# Side-chain changes in a nanobody designed against PulS

The target is the pullulanase secretion protein PulS from Enterobacterales.

Target sequence: MRGLMLLTAVVPLMLVGCQQATTPVTPLTQASQAHQIASLIAGTRYLKNQCAYPGLPADGQIELAAYKAADRRGWQLTSGVAERSEQLYQQLLHDATPQAIQCQEFRQLLQPFITTLPKA

Starting nanobody, numbered sequentially along the chain: EVQLVESGGGVVQPGGSLRLSCAASGFIFMDYSMSWVRQAPGKGPEWVSRIIALLGITYYADSVKGRFTISRDNSKNTLYLQMNSLRPEDTALYYCARWDSSSDRYDSSSQGTLVTVSS

In silico complex, binder last:
């Protein structure tokens, strides 16, 4: 039996002279910032819908508060944050971690953000 | 093409430490929950630890809590498992896996690296 399990190392060609010099924020940093804001939205929606956390406002108010948090940090978010937050929310619904454990963690993690939300 | 390549396995005495690495490529690493899974000789797969996409929250099997630490470095597309206070029952093939929430299963995994804990 001749089984050839060949891991082909894909060696990417070097980047040739196409850098966005002088930008204070890199594309990777912008992606990380967008991911964090999308995570605030998705995690807070999870607390509201799956954990019955009382007093959380409508989703639009959660999103607005998250965007304001980005603005206070000077973050310029890329487009698609709302789509990314929905994808993360769906991942949370289908995560293998038991819901009760997720709810316990999210209640602690999201407290600083929750205190900035309008009361429903 | 999704690829997961693990390293860092070996032979270690009880009470020793090892650090496993799993290099990821072919997908947006930070958007996925990742797990370490192990399979001892003659046994089925056992989930060890998970780091989820949302803010890097971590979960552990009871058998490894306090001894193992999962982490990720999204800038290097790399998942880690720091294993301390190793015991003979930790002997297994260890592999990393990507969780697919749409099918509720792991849809990609590495081939595995052997960890042997023996005197």
């Amino acid at each position: 039996m001749r089984g050839l399990m060949l891991l082909t190392a894909v060696v990417p060609l070097m980047l040739v002279g196409c850098q966005q010099a002088t930008t204070p924020v890199t594309p990777l940093t912008q992606a990380s910032q967008a991911h964090q804001i999308a995570s605030l939205i998705a995690g807070t929606r999870y607390l509201k819908n799956q954990c019955a956390y009382p007093g959380l406002p409508a989703d639009g108010q959660i999103e607005l508060a998250a965007y304001k948090a980005a603005d206070r940090r000077g973050w310029q978010l890329t487009s698609g944050v709302a789509e990314r937050s929905e994808q993360l929310y769906q991942q949370l619904l289908h995560d293998a971690t038991p819901q009760a454990i997720q709810c316990q963690e999210f209640r602690q993690l999201l407290q600083p953000f929750i205190t900035t939300l309008p009361k429903a | 093409e999704v690829q997961l390549v693990e390293s860092g396995g070996g032979v270690v005495q009880p009470g020793g430490s090892l650090r496993l690495s799993c290099a990821a490529s072919g997908f947006i690493f930070m958007d996925y929950s990742m797990s370490w899974v192990r399979q001892a000789p003659g046994k089925g797969p056992e989930w060890v630890s998970r780091i989820i996409a949302l803010l890097g929250i971590t979960y552990y099997a009871d058998s490894v809590k306090g001894r193992f630490t999962i982490s990720r470095d999204n800038s290097k597309n790399t998942l880690y498992l720091q294993m301390n206070s190793l015991r003979p029952e930790d002997t297994a093939l260890y592999y990393c896996a990507r969780w697919d929430s749409s099918s509720d299963r792991y849809d990609s995994s590495s081939q595995g690296t052997l960890v042997t804990v023996s005197s």

All structures and effects of sequence changes are inferred from computational predictions, not measured.

## Contacts with target H94 and F106

The first variant carries D104Q, and its predicted effect on binding is favorable. The binder's D104 only grazes target H94, whereas Q104 rests against it, probably helped by the longer reach of glutamine. This variant becomes the template, the best design so far, on which further changes are made.

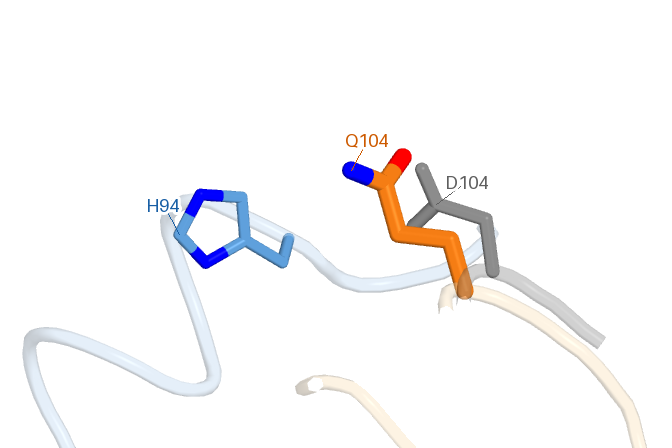
D104Q beside target H94, with the old binder laid onto the new pose, the old side chain in gray, the new one in orange and the target in blue. The close-ups each come from a single predicted structure, whose polar contacts are dashed; the text follows the consensus of the predictions, so the two can differ.

As for I57V, the nanobody is predicted to end up binding better. The smaller valine keeps isoleucine's contacts with target E105 and F106 but gives up target L109. Elsewhere, binder Q104 gains a hydrogen bond to target H94, so the benefit may come from a small adjustment across the interface. V57 joins the template.

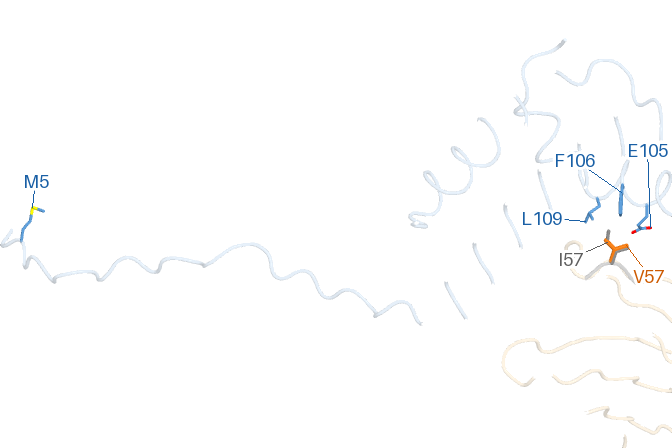
I57V with target M5, E105, F106 and L109.

## The surface around target H35, S39 and Q91

The affinity of the variant with M30N, I52K and L54Q is estimated to be far lower than the template's. Binder N30 keeps target H35, adding a backbone hydrogen bond, but loses A31. K52 trades contact with target F106 for a salt bridge to D95 and a hydrogen bond to Q102. Q54 stays against target L92 and hydrogen-bonds to Q91 and the L88 backbone, but leaves S39, A42 and F106. The bond from binder Q104 to target H94 also disappears.

Burying polar groups means stripping away their water, and the new bonds may not repay that cost and the lost nonpolar contact. No single change can be blamed, and none is kept.

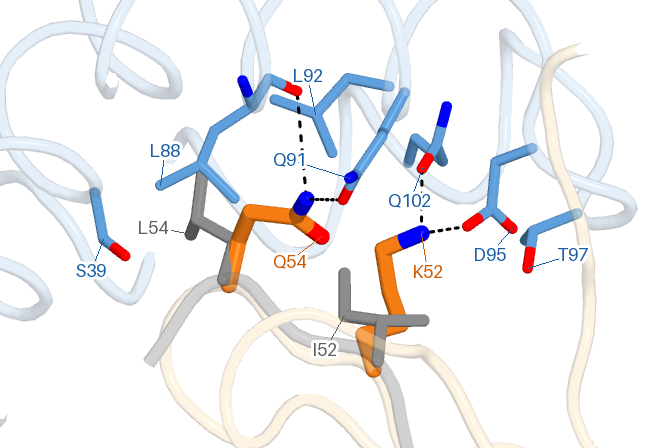
L54Q and I52K with target S39, L88, Q91, L92, D95 and Q102.

With L55G, predicted binding deteriorates relative to the template. The leucine lies against target Q36, S39 and L109, while glycine, having no side chain, only brushes H35 and S39. The lost packing is the likely cause, and L55 stays.

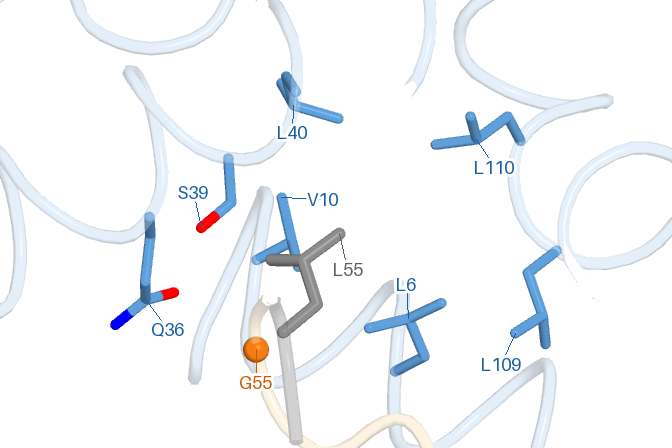
L55G with target Q36, S39, L40, L109 and L110.

The next variant combines D31N, S33N and L54A, with a favorable predicted effect on binding. Binder position 31 gives up a salt bridge with target R84 and a backbone hydrogen bond to Q91, settling against Q87 instead. N33 preserves serine's hydrogen bond to target D95 and adds packing and backbone-mediated hydrogen bonds with Q91. A54 loses target A42 but still touches S39, L92 and F106.

The pose shifts as well. Binder R50 gains a salt bridge with target D95, and L55 gains a backbone hydrogen bond to target S39 and contact with F106, which binder I52 leaves. A smaller residue at 54 may let the loop reseat while N33 holds target Q91, though the contributions cannot be separated. All three changes enter the template.

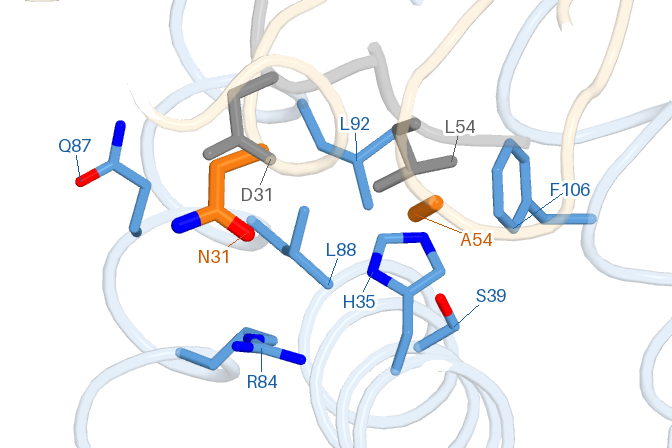
L54A and D31N with target H35, S39, R84, Q87, L92 and F106.

As for M30D, N31F and N33L together, the nanobody is expected to bind far worse. No reliable pose emerges, so only the old contacts can guide an explanation. In the template, M30 touches target H35, N31 touches target Q87, and N33 bonds with target Q91 and D95. Leucine is close to asparagine in size, but its side chain cannot form hydrogen bonds, which may be part of the problem. The template stands.

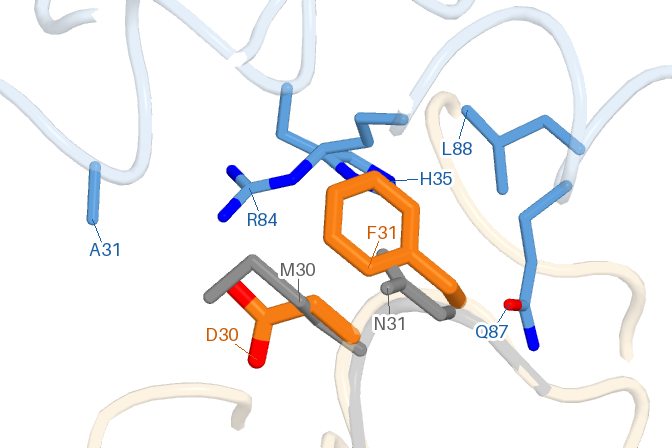
N31F and M30D laid onto the earlier design's pose, with target A31, H35, R84, Q87 and L88.

## The target loop from D95 to T97

Affinity with R50K, Y59W and W99Y is estimated to be far below the template's. Before the changes, R50 forms a salt bridge with target D95 and a hydrogen bond to T97. Y59 lies across target M5, T97, I101 and E105 and bonds to Q102, while W99 covers target H94 through A96 and bonds to the H94 backbone.

The variant cannot be placed with confidence. Each change stays within a chemical family, so the result suggests that exact shape and bonding geometry matter at one or more of these positions. None is retained.

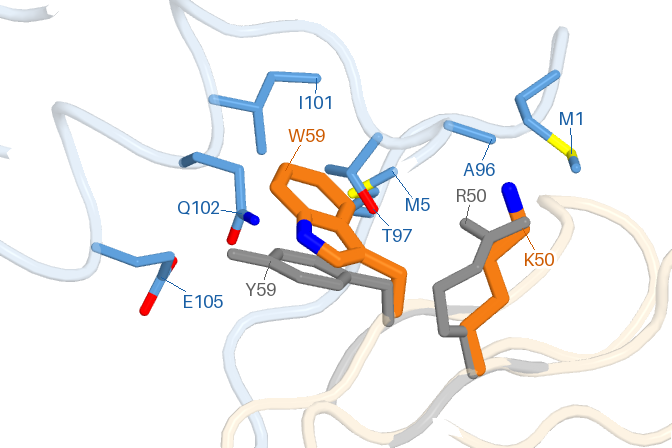
Y59W and R50K laid onto the earlier design's pose, with target M1, M5, T97, I101, Q102 and E105.

## Target S39, F106 and L110, and the surrounding contacts

With L55Q, modelled binding deteriorates sharply. The template's L55 nestles against target S39, F106 and L110 and makes a backbone hydrogen bond to S39. Glutamine's contacts are uncertain because the pose is unreliable, but an amide plausibly suits this largely nonpolar patch poorly. The template keeps leucine.

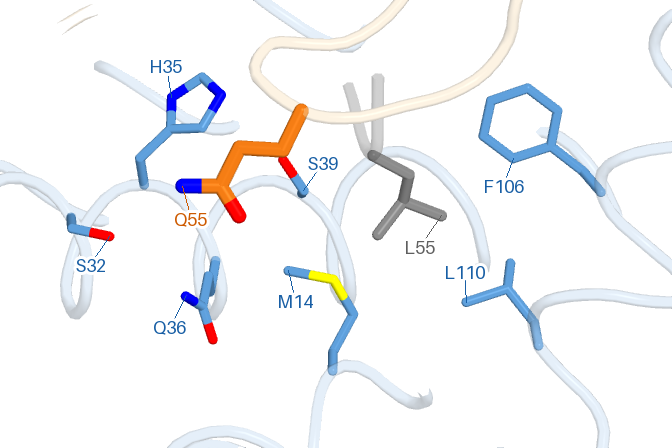
L55Q laid onto the earlier design's pose, with target H35, Q36, S39, F106 and L110.

For L55T, the predicted effect is strongly unfavorable, and again there is no dependable pose. Threonine is shorter than leucine, branches nearer the backbone and carries a hydroxyl, so it probably cannot reproduce the packing against target F106 and L110. The change is dropped.

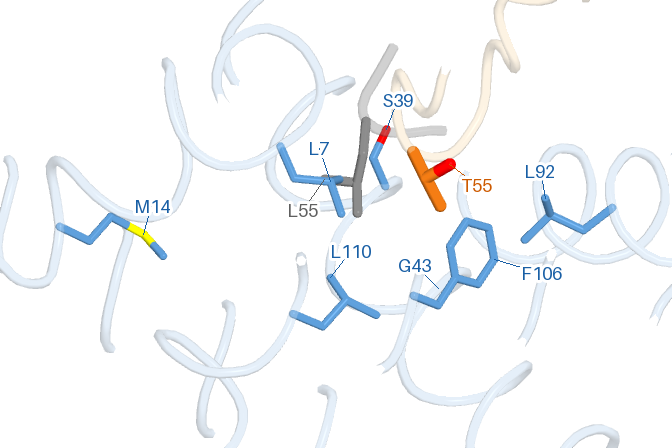
L55T with target S39, G43, L92, F106 and L110.

As for L55R, D100F and S101Y, the nanobody ends up binding far worse in the prediction. In the template, D100 scarcely meets target Q91, while S101 sits against target Q90, Q91 and H94. The new contacts cannot be trusted, but aromatic rings might crowd that surface, and arginine brings a charge to leucine's nonpolar site. Since other changes at 55 do comparable damage alone, this variant says little about 100 and 101. It is set aside.

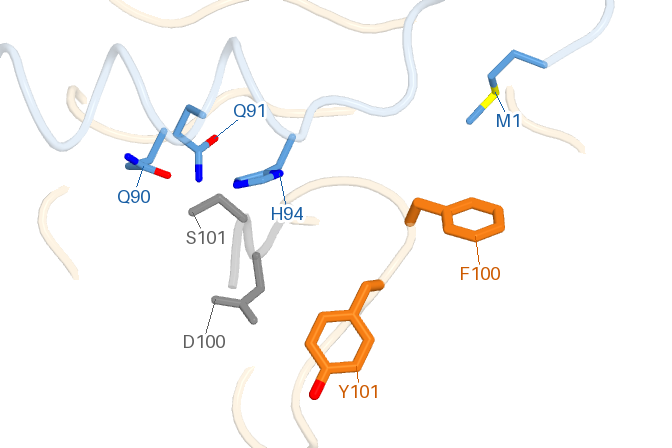
S101Y and D100F laid onto the earlier design's pose, with target M1, Q90, Q91 and H94.

L55G, now made on the template containing N31, N33 and A54, has a far lower estimated affinity. The nanobody adopts a different pose, in which G55 only skims target Q91 and the position's contacts with target S39, F106 and L110 are gone. The penalty is larger than on the earlier template, perhaps because the loop depends more on L55 once its neighbor is alanine. The cost of a change can depend on the sequence around it. L55 remains.

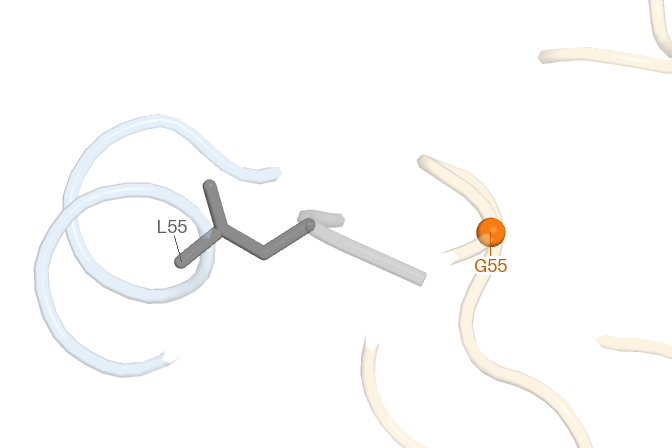
L55G with the old binder laid onto the new pose and no target residue near enough to draw.

Next come Y32F, A54E and Y59N, whose computed effect is strongly unfavorable. The complex is too uncertain to show new contacts. Binder Y32 has only marginal contact with target Q87 and Q91 in the template, making the other changes likelier suspects. Glutamate at 54 would put a charge beside target L92 and F106, and asparagine at 59 would lack the broad ring that spans target T97, I101 and E105. The template is unchanged.

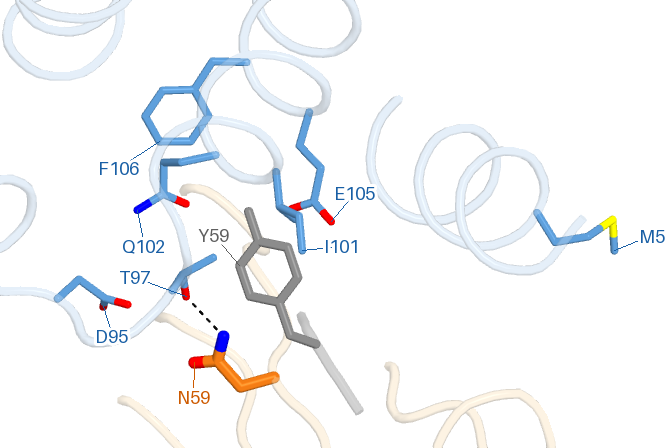
Y59N with target M5, T97, I101, Q102, E105 and F106.

As for L55W, the nanobody is predicted to bind worse. Tryptophan preserves the backbone hydrogen bond to target S39 and the contacts with S39, F106 and L110. It even reaches target L40 and adds a hydrogen bond to the S39 backbone, so the contacts do not explain the decline. The loss is milder than with glycine, glutamine or threonine on this template, suggesting that the site favors a substantial hydrophobic side chain and that leucine's shape fits better. Leucine is kept.

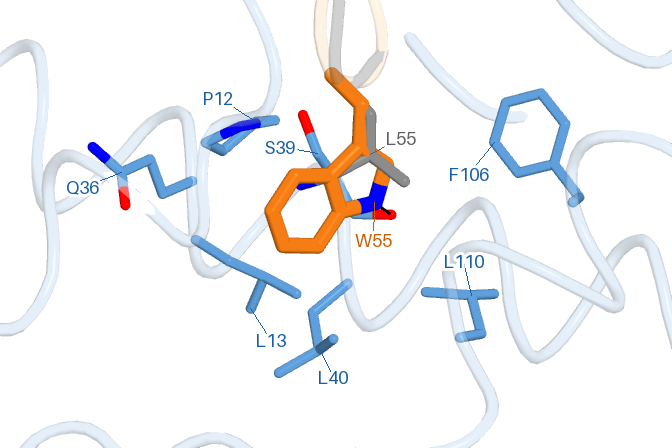
L55W with target Q36, S39, L40, F106 and L110.

## Around target T97 and Q102

The variant with N31R, Y59P and Q104L has an estimated affinity far below the template's, and its placement is unresolved. Proline removes the ring and hydroxyl with which Y59 engages the target around Q102, and it may distort the binder's strand. Leucine at 104 has no side-chain group to bond with target H94, and arginine adds bulk and charge near target Q87. Any of these could contribute, and none is carried forward.

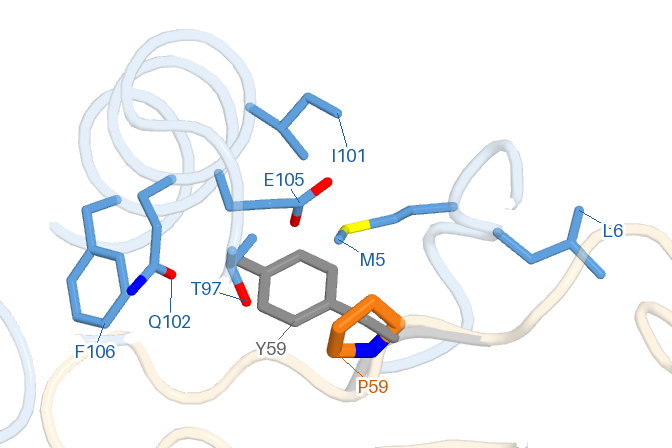
Y59P laid onto the earlier design's pose, with target M5, T97, I101, Q102 and E105.

With R50P alone, predicted binding deteriorates greatly, leaving no credible pose. Arginine touches target M1, pairs with D95 and hydrogen-bonds to T97. Proline can supply neither the charge nor the hydrogen bond, and it also fits poorly in a beta strand, so the loss may reflect both missing contacts and a disturbed backbone. R50 stays.

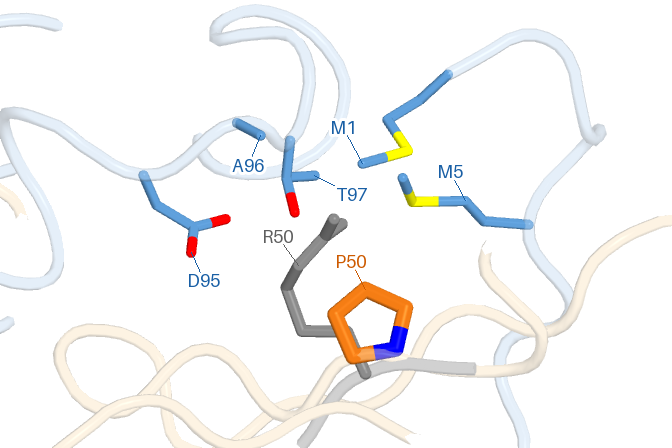
R50P with target M1, M5, D95, A96 and T97.

## The target helices at H35, L92 and F106

For M30G, A54L and L55G, the predicted effect is strongly unfavorable. No pose is reliable, but the glycines remove the side chains that meet target H35 on one side and S39, F106 and L110 on the other. Returning leucine to binder position 54 does not rescue this combination, although M30G prevents a clean test of whether L54 can stand in for L55. The template is retained.

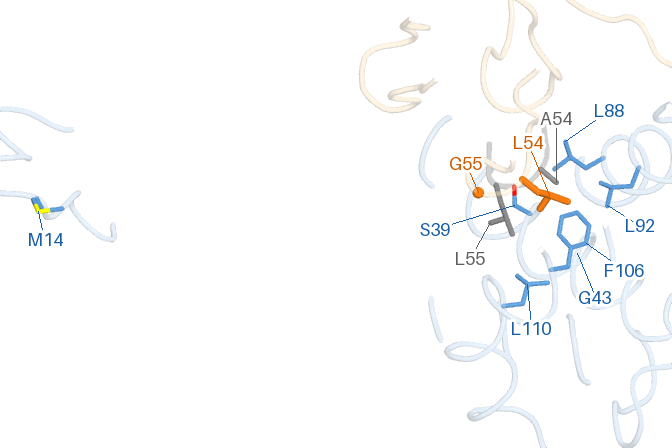
A54L and L55G with target S39, L88, L92, F106 and L110.

## The interface as a whole

The best design overall carries D31N, S33N, L54A, I57V and D104Q. Its predicted binding is far better than the starting nanobody's, and its interface is modelled with confidence.

Final sequence: EVQLVESGGGVVQPGGSLRLSCAASGFIFMNYNMSWVRQAPGKGPEWVSRIIAALGVTYYADSVKGRFTISRDNSKNTLYLQMNSLRPEDTALYYCARWDSSSQRYDSSSQGTLVTVSS

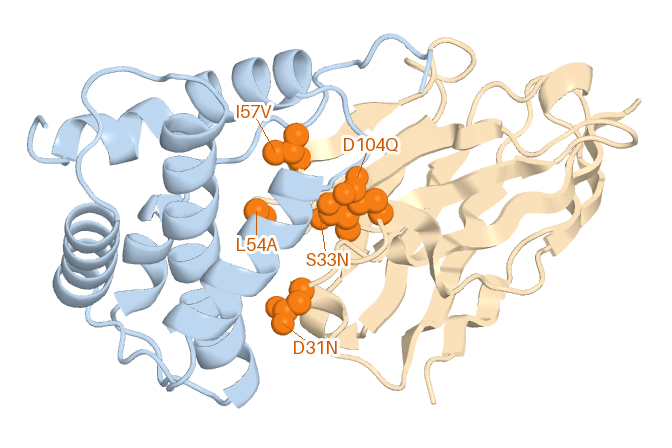
The final complex, with the target in pale blue, the binder in pale orange and the side chains that differ from the start as orange spheres.

The predictions favor a binder that covers target S39, L92, F106 and L110 with nonpolar side chains of suitable size. Leucine at binder position 55 has the clearest support, outranking every replacement tried. Valine is preferred to isoleucine at 57, and alanine suits 54, at least alongside N31 and N33.

Along target Q91 to T97, the favored design supplies well-placed polar partners: asparagine at 33 for Q91 and D95, arginine at 50 for D95 and T97, and glutamine at 104 for H94. Binder Y59 and W99 add broad aromatic surfaces and hydrogen bonds, and M30 rests against target H35, although these three are changed only in combinations.

The predictions argue against glycine, polar side chains or tryptophan at 55, and against proline at 50. More tentatively, they discourage polar or charged residues at 52 and 54, a nonpolar residue at 33, and replacing Y59. They also give no automatic reward for extra hydrogen bonds or salt bridges, particularly when these come at the expense of packing around target F106.